The starting design was an antibody Fv modelled against a DUF2087 domain-containing protein from Cyanophyceae, where it sat across loops and their neighbouring strands and helices.

Target: MANSKLETWENKVLKSYLDGIKIIRIPASRKKRFVVLRWLVRKFEPDLIYKESQVNEIISVHHSDFATLRRELIGYQLMERENSMYWRLPASLWKSENEIMQHRI

Starting design: VH: QVQLVQSGAEVKKPGASVKVSCKASGYTFTRDVIHWVRQAPGQGLEWMGYIIIRYDAAKYHQNFKDRVTMTRDTSISTAYMELSRLRSDDTAVYYCARGRRRQFSFLLFQYWGQGTTVTVSS VL: DIVMSQSPSSLSASVGDRVTITCKSSQSLYISLNGKNYLAWYQQKPGKSPKLLIYWANTLQSGVPDRFSGSGSGTDFTLTISSLQPEDFATYYCQQYKGGATFGQGTKLEIK

Computed backbone of the complex, before any changes:
Amino acid sequence: MANSKLETWENKVLKSYLDGIKIIRIPASRKKRFVVLRWLVRKFEPDLIYKESQVNEIISVHHSDFATLRRELIGYQLMERENSMYWRLPASLWKSENEIMQHRI
Amino acid sequence: QVQLVQSGAEVKKPGASVKVSCKASGYTFTRDVIHWVRQAPGQGLEWMGYIIIRYDAAKYHQNFKDRVTMTRDTSISTAYMELSRLRSDDTAVYYCARGRRRQFSFLLFQYWGQGTTVTVSS
Amino acid sequence: DIVMSQSPSSLSASVGDRVTITCKSSQSLYISLNGKNYLAWYQQKPGKSPKLLIYWANTLQSGVPDRFSGSGSGTDFTLTISSLQPEDFATYYCQQYKGGATFGQGTKLEIK
């Protein structure tokens, strides 16, 4: 009992929306979507810069709608884009759950 | 042309702090990432971390995270590195460096400052 | 950290010689997505800041003479100078930039 870890709400979301490495569907809930997007952004190396086609290729491993997920990664400020080049933002800059629920940037 | 000009040499006692400046010119500072790399006498290069200027956000190498602070002042296009609780083995040349972000990793150092010698002695 | 090991630590050579310096990483630096190895080479002369020579393992930086070349993939990399010039006597560093930045310990190239 002392060594048992209760499954977090976030892990329950991932179990519901992932099958292995595949995203079964993009969550409609902003809160659940943020969980899936944070999982997805970790597939990117934190110090590398990607072309859009490379971002699409990485996302397409996990879900066919790479264009929607690419835009959502930017919109949730998990990645940044400039001049068609993309990079993952440091985790220290990622919005909190409360910030996501208050307003979309 | 891109230029990084650093502050002058410093002599410090153990336990003190040092703050090195790096003034950038010839490009858009606010969209930049500035790295700090040091080199002890007769030794190799040691990456300390970087600051993403736009966000005032830093990533520190594990060896320095408890003692280093990287900041910037966008009004004067200047980045700073402050190292606290100095020890004699912090004696080194400290460089600021910049990569060409558009085409490469943040961690590819094309442009370097001239270096700042910090000497820590009793 | 990805550990970088260079050999030799020092090397004596004459003007006109062909020299090679090797660099090994503790992890593969290859990223299949773009087919690139995230390995760079720098030259540093005494009292000067480092100068980028080569990136992506084998791509020459603008303004660097073509007697410099890089080769290798994965974990094993080589810098070659095909005909040494007097200005090439310096210390050379490899650097990985796949995850964090880690430098090799350096190879000092001396005139002999």

All structures and binding effects here came from computed complexes, not measurements. Numbering is sequential along each chain; binder residues are marked heavy or light, and unmarked residues belong to the target.

The interface centred on the loop residue Asp47, which met heavy Tyr50, Lys59, Ser105, Phe106 and Leu107, and light Gly100. Three heavy-chain arginines paired with Glu80 or Glu82 on the strand surface. CDR-H2 covered Leu89, Pro90 and Leu93, while CDR-L1 lay against Leu48, Tyr50 and a helix.

## Design 1

The mutation light Tyr38Met replaced a CDR-L1 ring that rested on Leu48. Its predicted affinity trailed that of the parent sequence, meaning the best design so far, which was kept. No reliable pose emerged, but flexible methionine may have supported Leu48 less well than a flat ring.

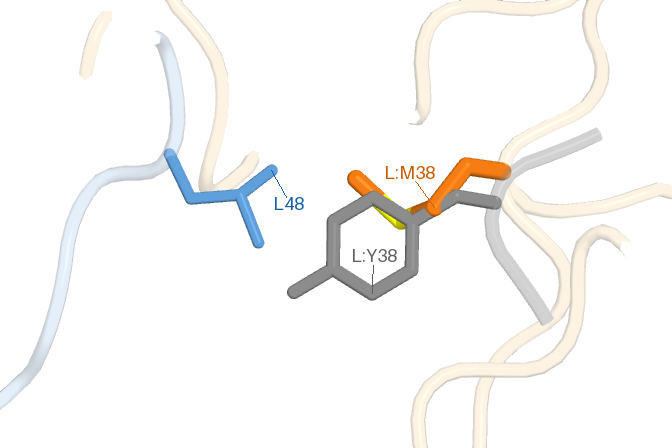
Light Tyr38Met beside Leu48, with the old side chain gray, the new one orange and the target blue. The close-ups each come from a single predicted structure, whose polar contacts are dashed; the text counts only contacts that most of the models share.

## Design 2

Light Asn34Phe + Lys98Arg changed two marginal contacts: the CDR-L1 asparagine grazed Gln54, and the CDR-L3 lysine grazed Glu45 and Leu48. With these mutations, the binder was predicted to bind more avidly, and this became the parent sequence. The phenylalanine packed against Tyr50 and Gln54, and the arginine formed a salt bridge with Glu45. Added burial, charge pairing or both could explain the gain.

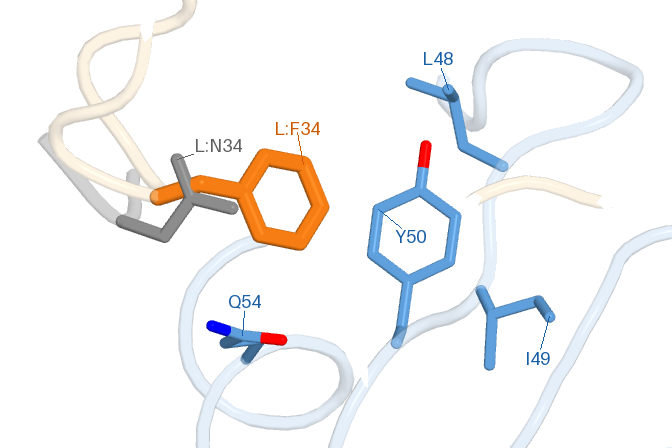
Light Asn34Phe with Leu48, Ile49, Tyr50 and Gln54.

## Design 3

Heavy Ser105Leu enlarged a CDR-H3 residue that lightly touched Asp47, Leu48 and Ile49. When it was made, computed binding went down sharply. No pose was dependable, but leucine probably needed more room than this loop allowed.

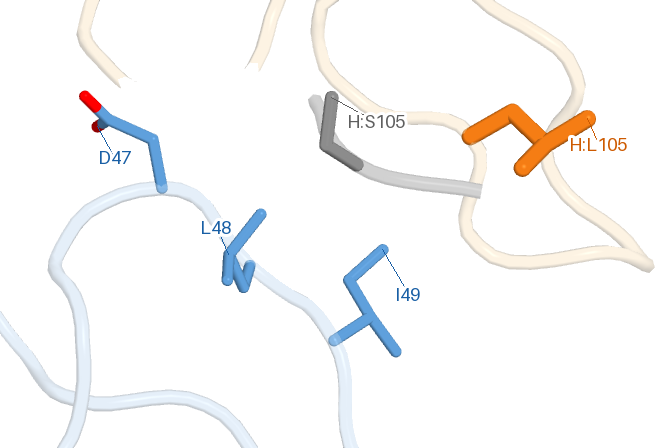
Heavy Ser105Leu overlaid on the parent's pose, near Asp47, Leu48 and Ile49.

## Design 4

Heavy Lys59Tyr + Arg101Glu + Phe104Tyr replaced, respectively, the salt-bridge partner of Asp47, an arginine contacting Glu82 and Trp87, and a ring skimming Ile49. Predicted recognition deteriorated greatly, leaving the pose uncertain. Losing two positive charges and placing an acid near Glu82 likely suited this acidic surface poorly.

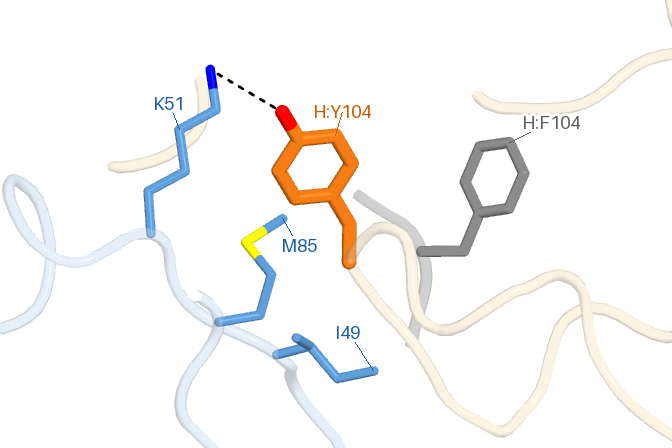
Heavy Phe104Tyr with Ile49, Lys51 and Met85.

## Design 5

Heavy Phe104Asn + Ser105Leu + Phe106Ser rewrote part of CDR-H3. The first two residues only brushed the target, whereas heavy Phe106 lay against Asp47, Ile49 and Trp87 and shared a backbone hydrogen bond with Asp47. The mutations made modelled binding far worse, with no trustworthy pose. The leucine had been damaging alone, so the other mutations' costs remained unknown.

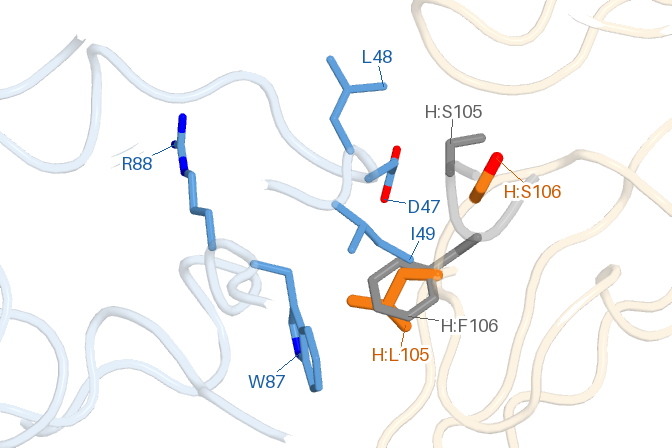
Heavy Ser105Leu + Phe106Ser overlaid on the parent's pose, near Asp47, Ile49 and Trp87.

## Design 6

Heavy Arg31Lys + light Leu33Ile altered a CDR-H1 salt-bridge partner of Glu82 and a CDR-L1 residue touching Tyr50, Gln54, Glu57 and Ile58. The pair left predicted affinity about as it was and was not carried forward. Lysine kept the bridge, isoleucine lost only Tyr50, and light Phe34 gained Ile49. Conserving charge and hydrophobicity apparently sufficed.

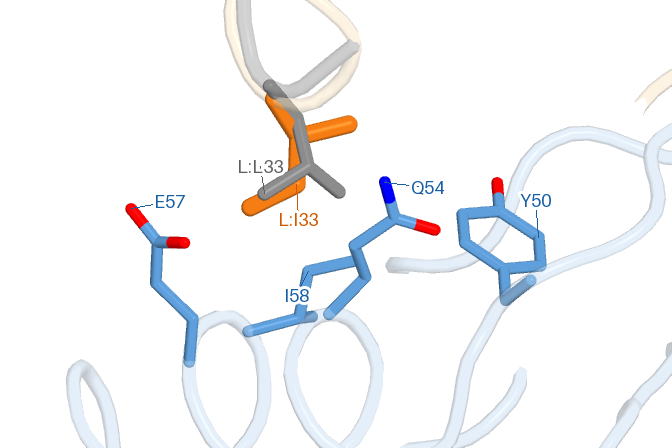
Light Leu33Ile with Tyr50, Gln54, Glu57 and Ile58.

## Design 7

Heavy Tyr55Gly + Lys59Val + Phe106Pro removed a tyrosine that hydrogen-bonded to Glu80 and covered Leu89 and Leu93, the lysine paired with Asp47, and the ring against Ile49 and Trp87. The expected affinity fell far below that of the parent sequence. The pose was unresolved, though stripping three well-connected side chains was a plausible cause.

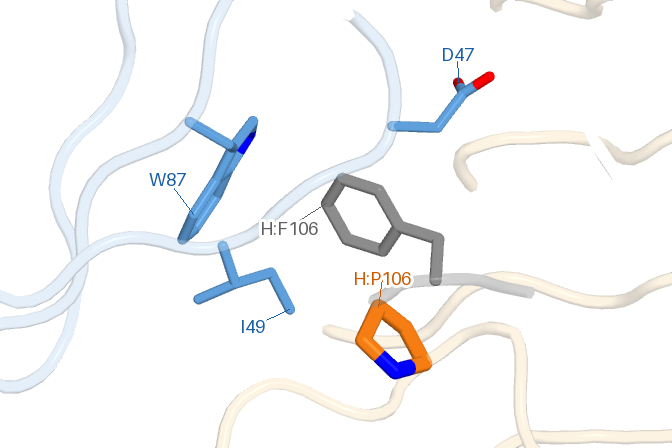
Heavy Phe106Pro overlaid on the parent's pose, near Asp47, Ile49 and Trp87.

## Design 8

Heavy Arg101Gln + Ser105Tyr exchanged the arginine contacting Glu82 and Trp87 and the serine bordering the Asp47 loop. With both, the binder was expected to bind much less avidly. It found no convincing pose. Glutamine could not form the salt bridge, and tyrosine may have crowded the loop, as suspected for leucine.

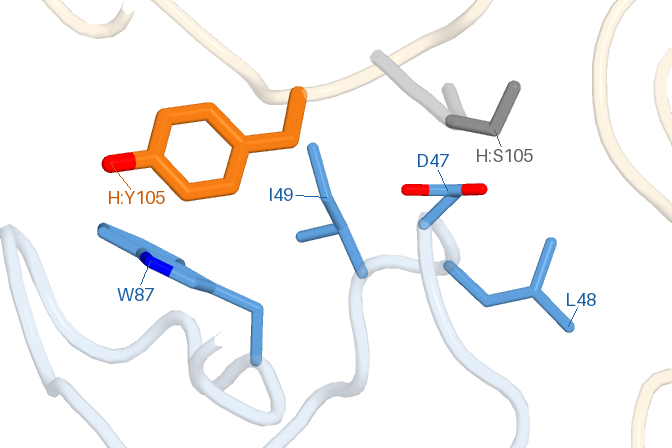
Heavy Ser105Tyr overlaid on the parent's pose, near Asp47, Leu48, Ile49 and Trp87.

## Design 9

Heavy Arg102Leu + heavy Phe106Asp + light Gly100Lys changed an arginine grazing Met85, the ring on Asp47, Ile49 and Trp87, and a glycine just reaching Asp47. When these were made, predicted binding dropped steeply. No reliable geometry emerged, but aspartate would likely fit poorly between hydrophobic residues and another acid.

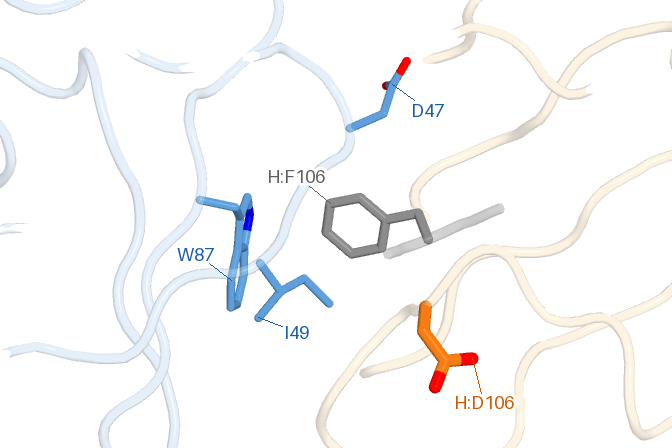
Heavy Phe106Asp overlaid on the parent's pose, near Asp47, Ile49 and Trp87.

## Design 10

Heavy Phe104Tyr + light Leu33Thr + light Tyr97Trp altered a faint contact with Ile49, the packing against Tyr50 and the helix, and a faint contact with Leu48. Computed recognition deteriorated severely. Without a dependable pose, the contacts could not explain why, although polar threonine may have covered Ile58 poorly.

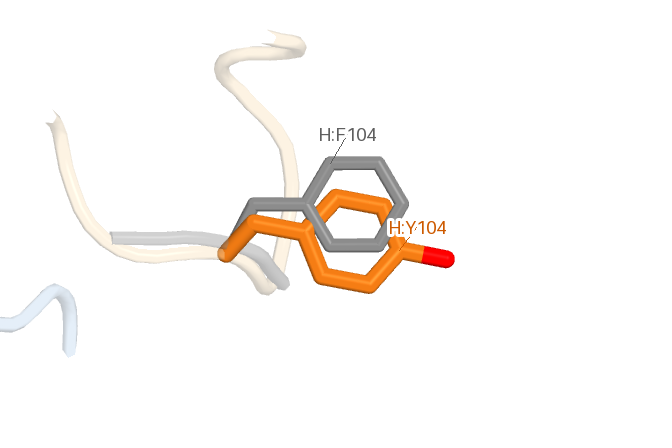
Heavy Phe104Tyr, with no target residue near enough to draw.

## Design 11

Heavy Ala57Asp + heavy Lys59Asp + light Ile31Val replaced residues that touched Leu93, paired with Asp47 and brushed Leu48, respectively. They made predicted binding much worse, and the pose was uncertain. One new acid presumably faced a hydrophobic side chain while the other repelled Asp47.

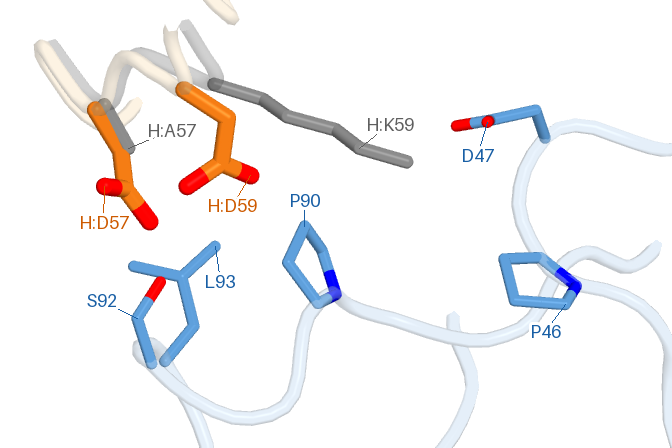
Heavy Ala57Asp + Lys59Asp overlaid on the parent's pose, near Asp47, Pro90 and Leu93.

## Design 12

Heavy Ala57Tyr enlarged the CDR-H2 alanine resting on Leu93. It greatly improved predicted affinity, and this design succeeded design 2 as the parent sequence. Tyrosine reached both Pro90 and Leu93, probably covering nonpolar surface that alanine could not; aromatic rings often stack well on proline. Elsewhere, heavy Phe104 settled against Ile49 and light Ile31 against Leu48.

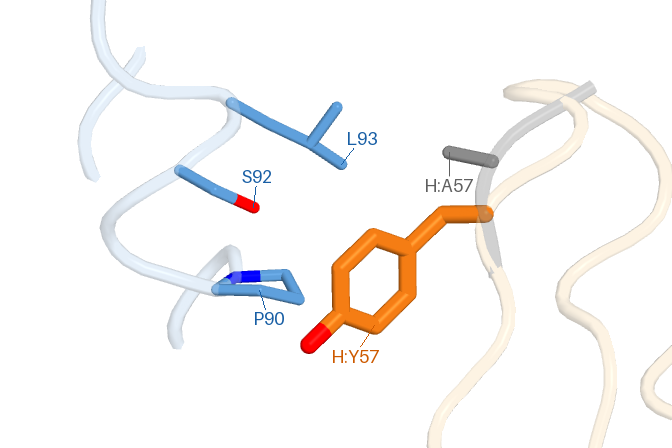
Heavy Ala57Tyr with Pro90, Ser92 and Leu93.

## Design 13

Heavy Tyr50Arg + Tyr57Ile replaced two CDR-H2 rings, one hydrogen-bonded to Asp47 and the other covering Pro90 and Leu93. The modelled affinity trailed that of the parent sequence. Arginine only skimmed Asp47 and Pro90, isoleucine kept just Leu93, and light Ile31 lost its packing with Leu48. Either the missing bond or the reduced packing could have been responsible.

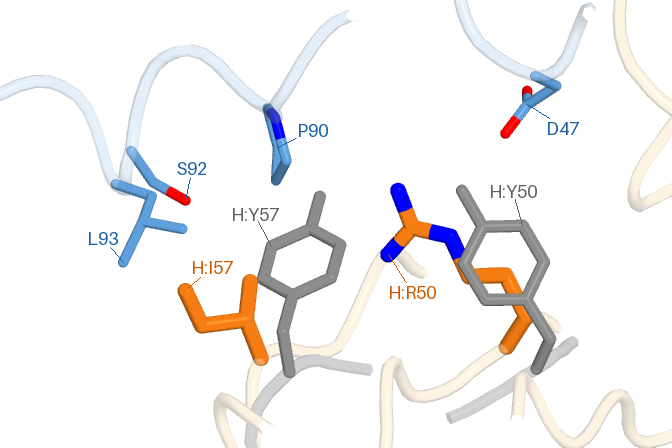
Heavy Tyr50Arg + Tyr57Ile with Asp47, Pro90, Ser92 and Leu93.

## Design 14

Heavy Tyr50Phe removed only the hydroxyl from the ring that touched and hydrogen-bonded to Asp47. With it, the binder was predicted to bind far less avidly. Phenylalanine scarcely reached Asp47, suggesting that the hydrogen bond mattered greatly. Arginine's positive charge may have softened the same loss in design 13.

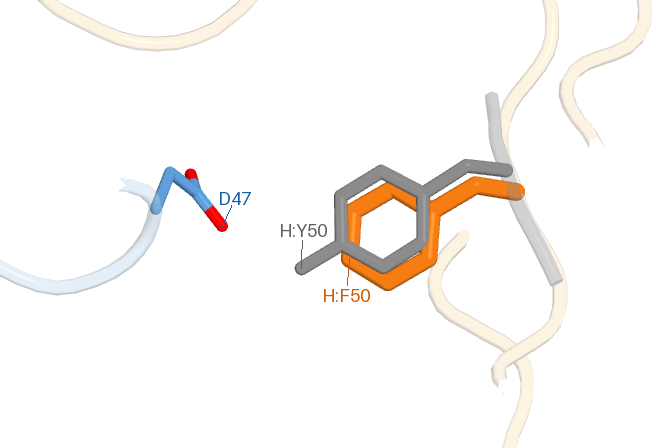
Heavy Tyr50Phe beside Asp47.

## Design 15

Heavy Arg101His + Phe106Ser + Leu107Glu changed the arginine contacting Ile49 and Glu82, the ring on Asp47, Ile49 and Trp87, and a leucine grazing Asp47. When these were made, computed binding fell sharply. None of the new residues held a stable contact, and heavy Phe104 lost Lys51 and Met85. Less packing and more negative charge probably loosened CDR-H3.

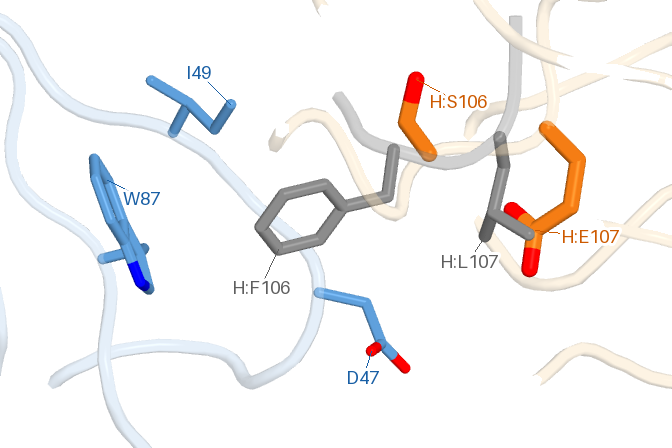
Heavy Phe106Ser + Leu107Glu with Asp47, Ile49 and Trp87.

## Design 16

Heavy Phe106Lys + light Phe34Val replaced that same CDR-H3 ring and the CDR-L1 ring against Leu48, Tyr50 and Gln54. Predicted recognition deteriorated. Lysine hydrogen-bonded to the backbones of Pro46 and Asp47 but no longer covered Ile49 or Trp87, and valine merely brushed Gln54. Heavy Phe104 also lost its packing. The polar contacts apparently could not repay the lost burial.

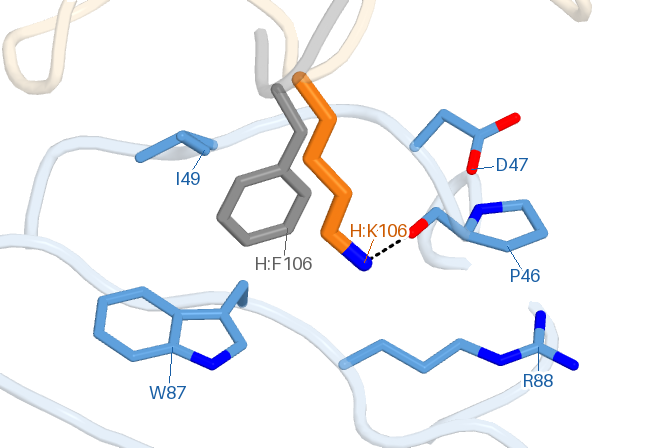
Heavy Phe106Lys with Pro46, Asp47, Ile49, Trp87 and Arg88.

## Design 17

Heavy Phe104Gly + heavy Leu107Asn + light Leu33Ile replaced a ring on Ile49, Lys51 and Met85, a leucine grazing Asp47, and the leucine against Tyr50 and the helix. Together they made predicted binding better and were kept.

Glycine retained a backbone hydrogen bond with Ile49, asparagine hydrogen-bonded to Asp47, and isoleucine held the helix but not Tyr50. Heavy Ser105 bonded to the Asp47 backbone, heavy Arg101 gained Met85 and light Phe34 gained Ile49, while light Ile31 lost Leu48. Since light Leu33Ile had appeared in a neutral pair, the CDR-H3 mutations were the likelier cause, though neither was tested alone.

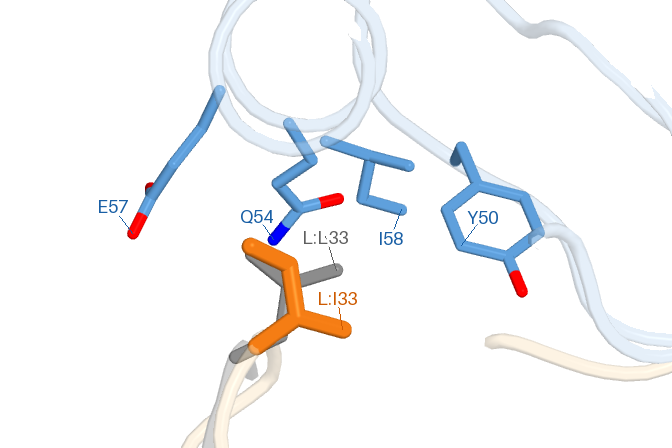
Light Leu33Ile against Tyr50, Gln54, Glu57 and Ile58.

## What the predictions favored

Design 17 was the best overall, with a confidently modelled interface and far better predicted binding than the start. It carried heavy Ala57Tyr + Phe104Gly + Leu107Asn and light Leu33Ile + Asn34Phe + Lys98Arg.

Final design: VH: QVQLVQSGAEVKKPGASVKVSCKASGYTFTRDVIHWVRQAPGQGLEWMGYIIIRYDYAKYHQNFKDRVTMTRDTSISTAYMELSRLRSDDTAVYYCARGRRRQGSFNLFQYWGQGTTVTVSS VL: DIVMSQSPSSLSASVGDRVTITCKSSQSLYISIFGKNYLAWYQQKPGKSPKLLIYWANTLQSGVPDRFSGSGSGTDFTLTISSLQPEDFATYYCQQYRGGATFGQGTKLEIK

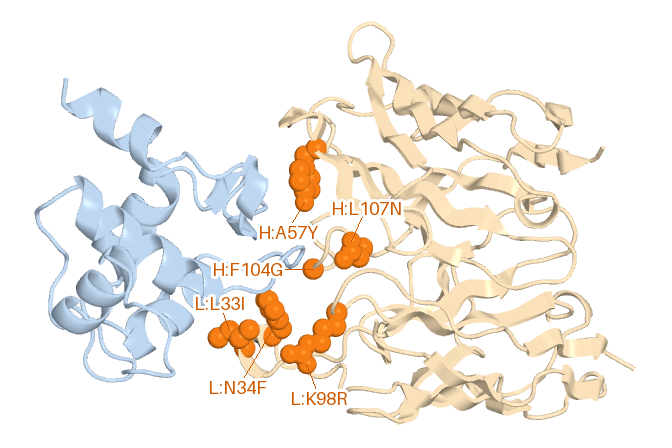
The whole final complex, with the target pale blue, the binder pale orange and side chains differing from the start as orange spheres.

The predictions favored surrounding Asp47 with hydrogen-bond donors and positive charge: heavy Tyr50 with its hydroxyl, Lys59, Asn107 and a small Ser105. The other acids took basic partners, with heavy Arg31 and Arg101 at Glu82, heavy Arg54 at Glu80 and light Arg98 at Glu45.

Aromatic rings suited the nonpolar patches: heavy Tyr55 and Tyr57 around Leu93, heavy Phe106 on Ile49 and Trp87, and light Phe34 and Tyr38 around Leu48. The helix accepted leucine or isoleucine at light position 33, while heavy position 104 could contribute through its backbone alone.

The clearest changes to avoid were adding bulk at heavy position 105, removing the heavy Tyr50 hydroxyl and trading light Tyr38 for methionine. Combined mutations also argued, less directly, against losing the heavy Phe106 ring, breaking salt bridges or placing acids opposite this acidic site.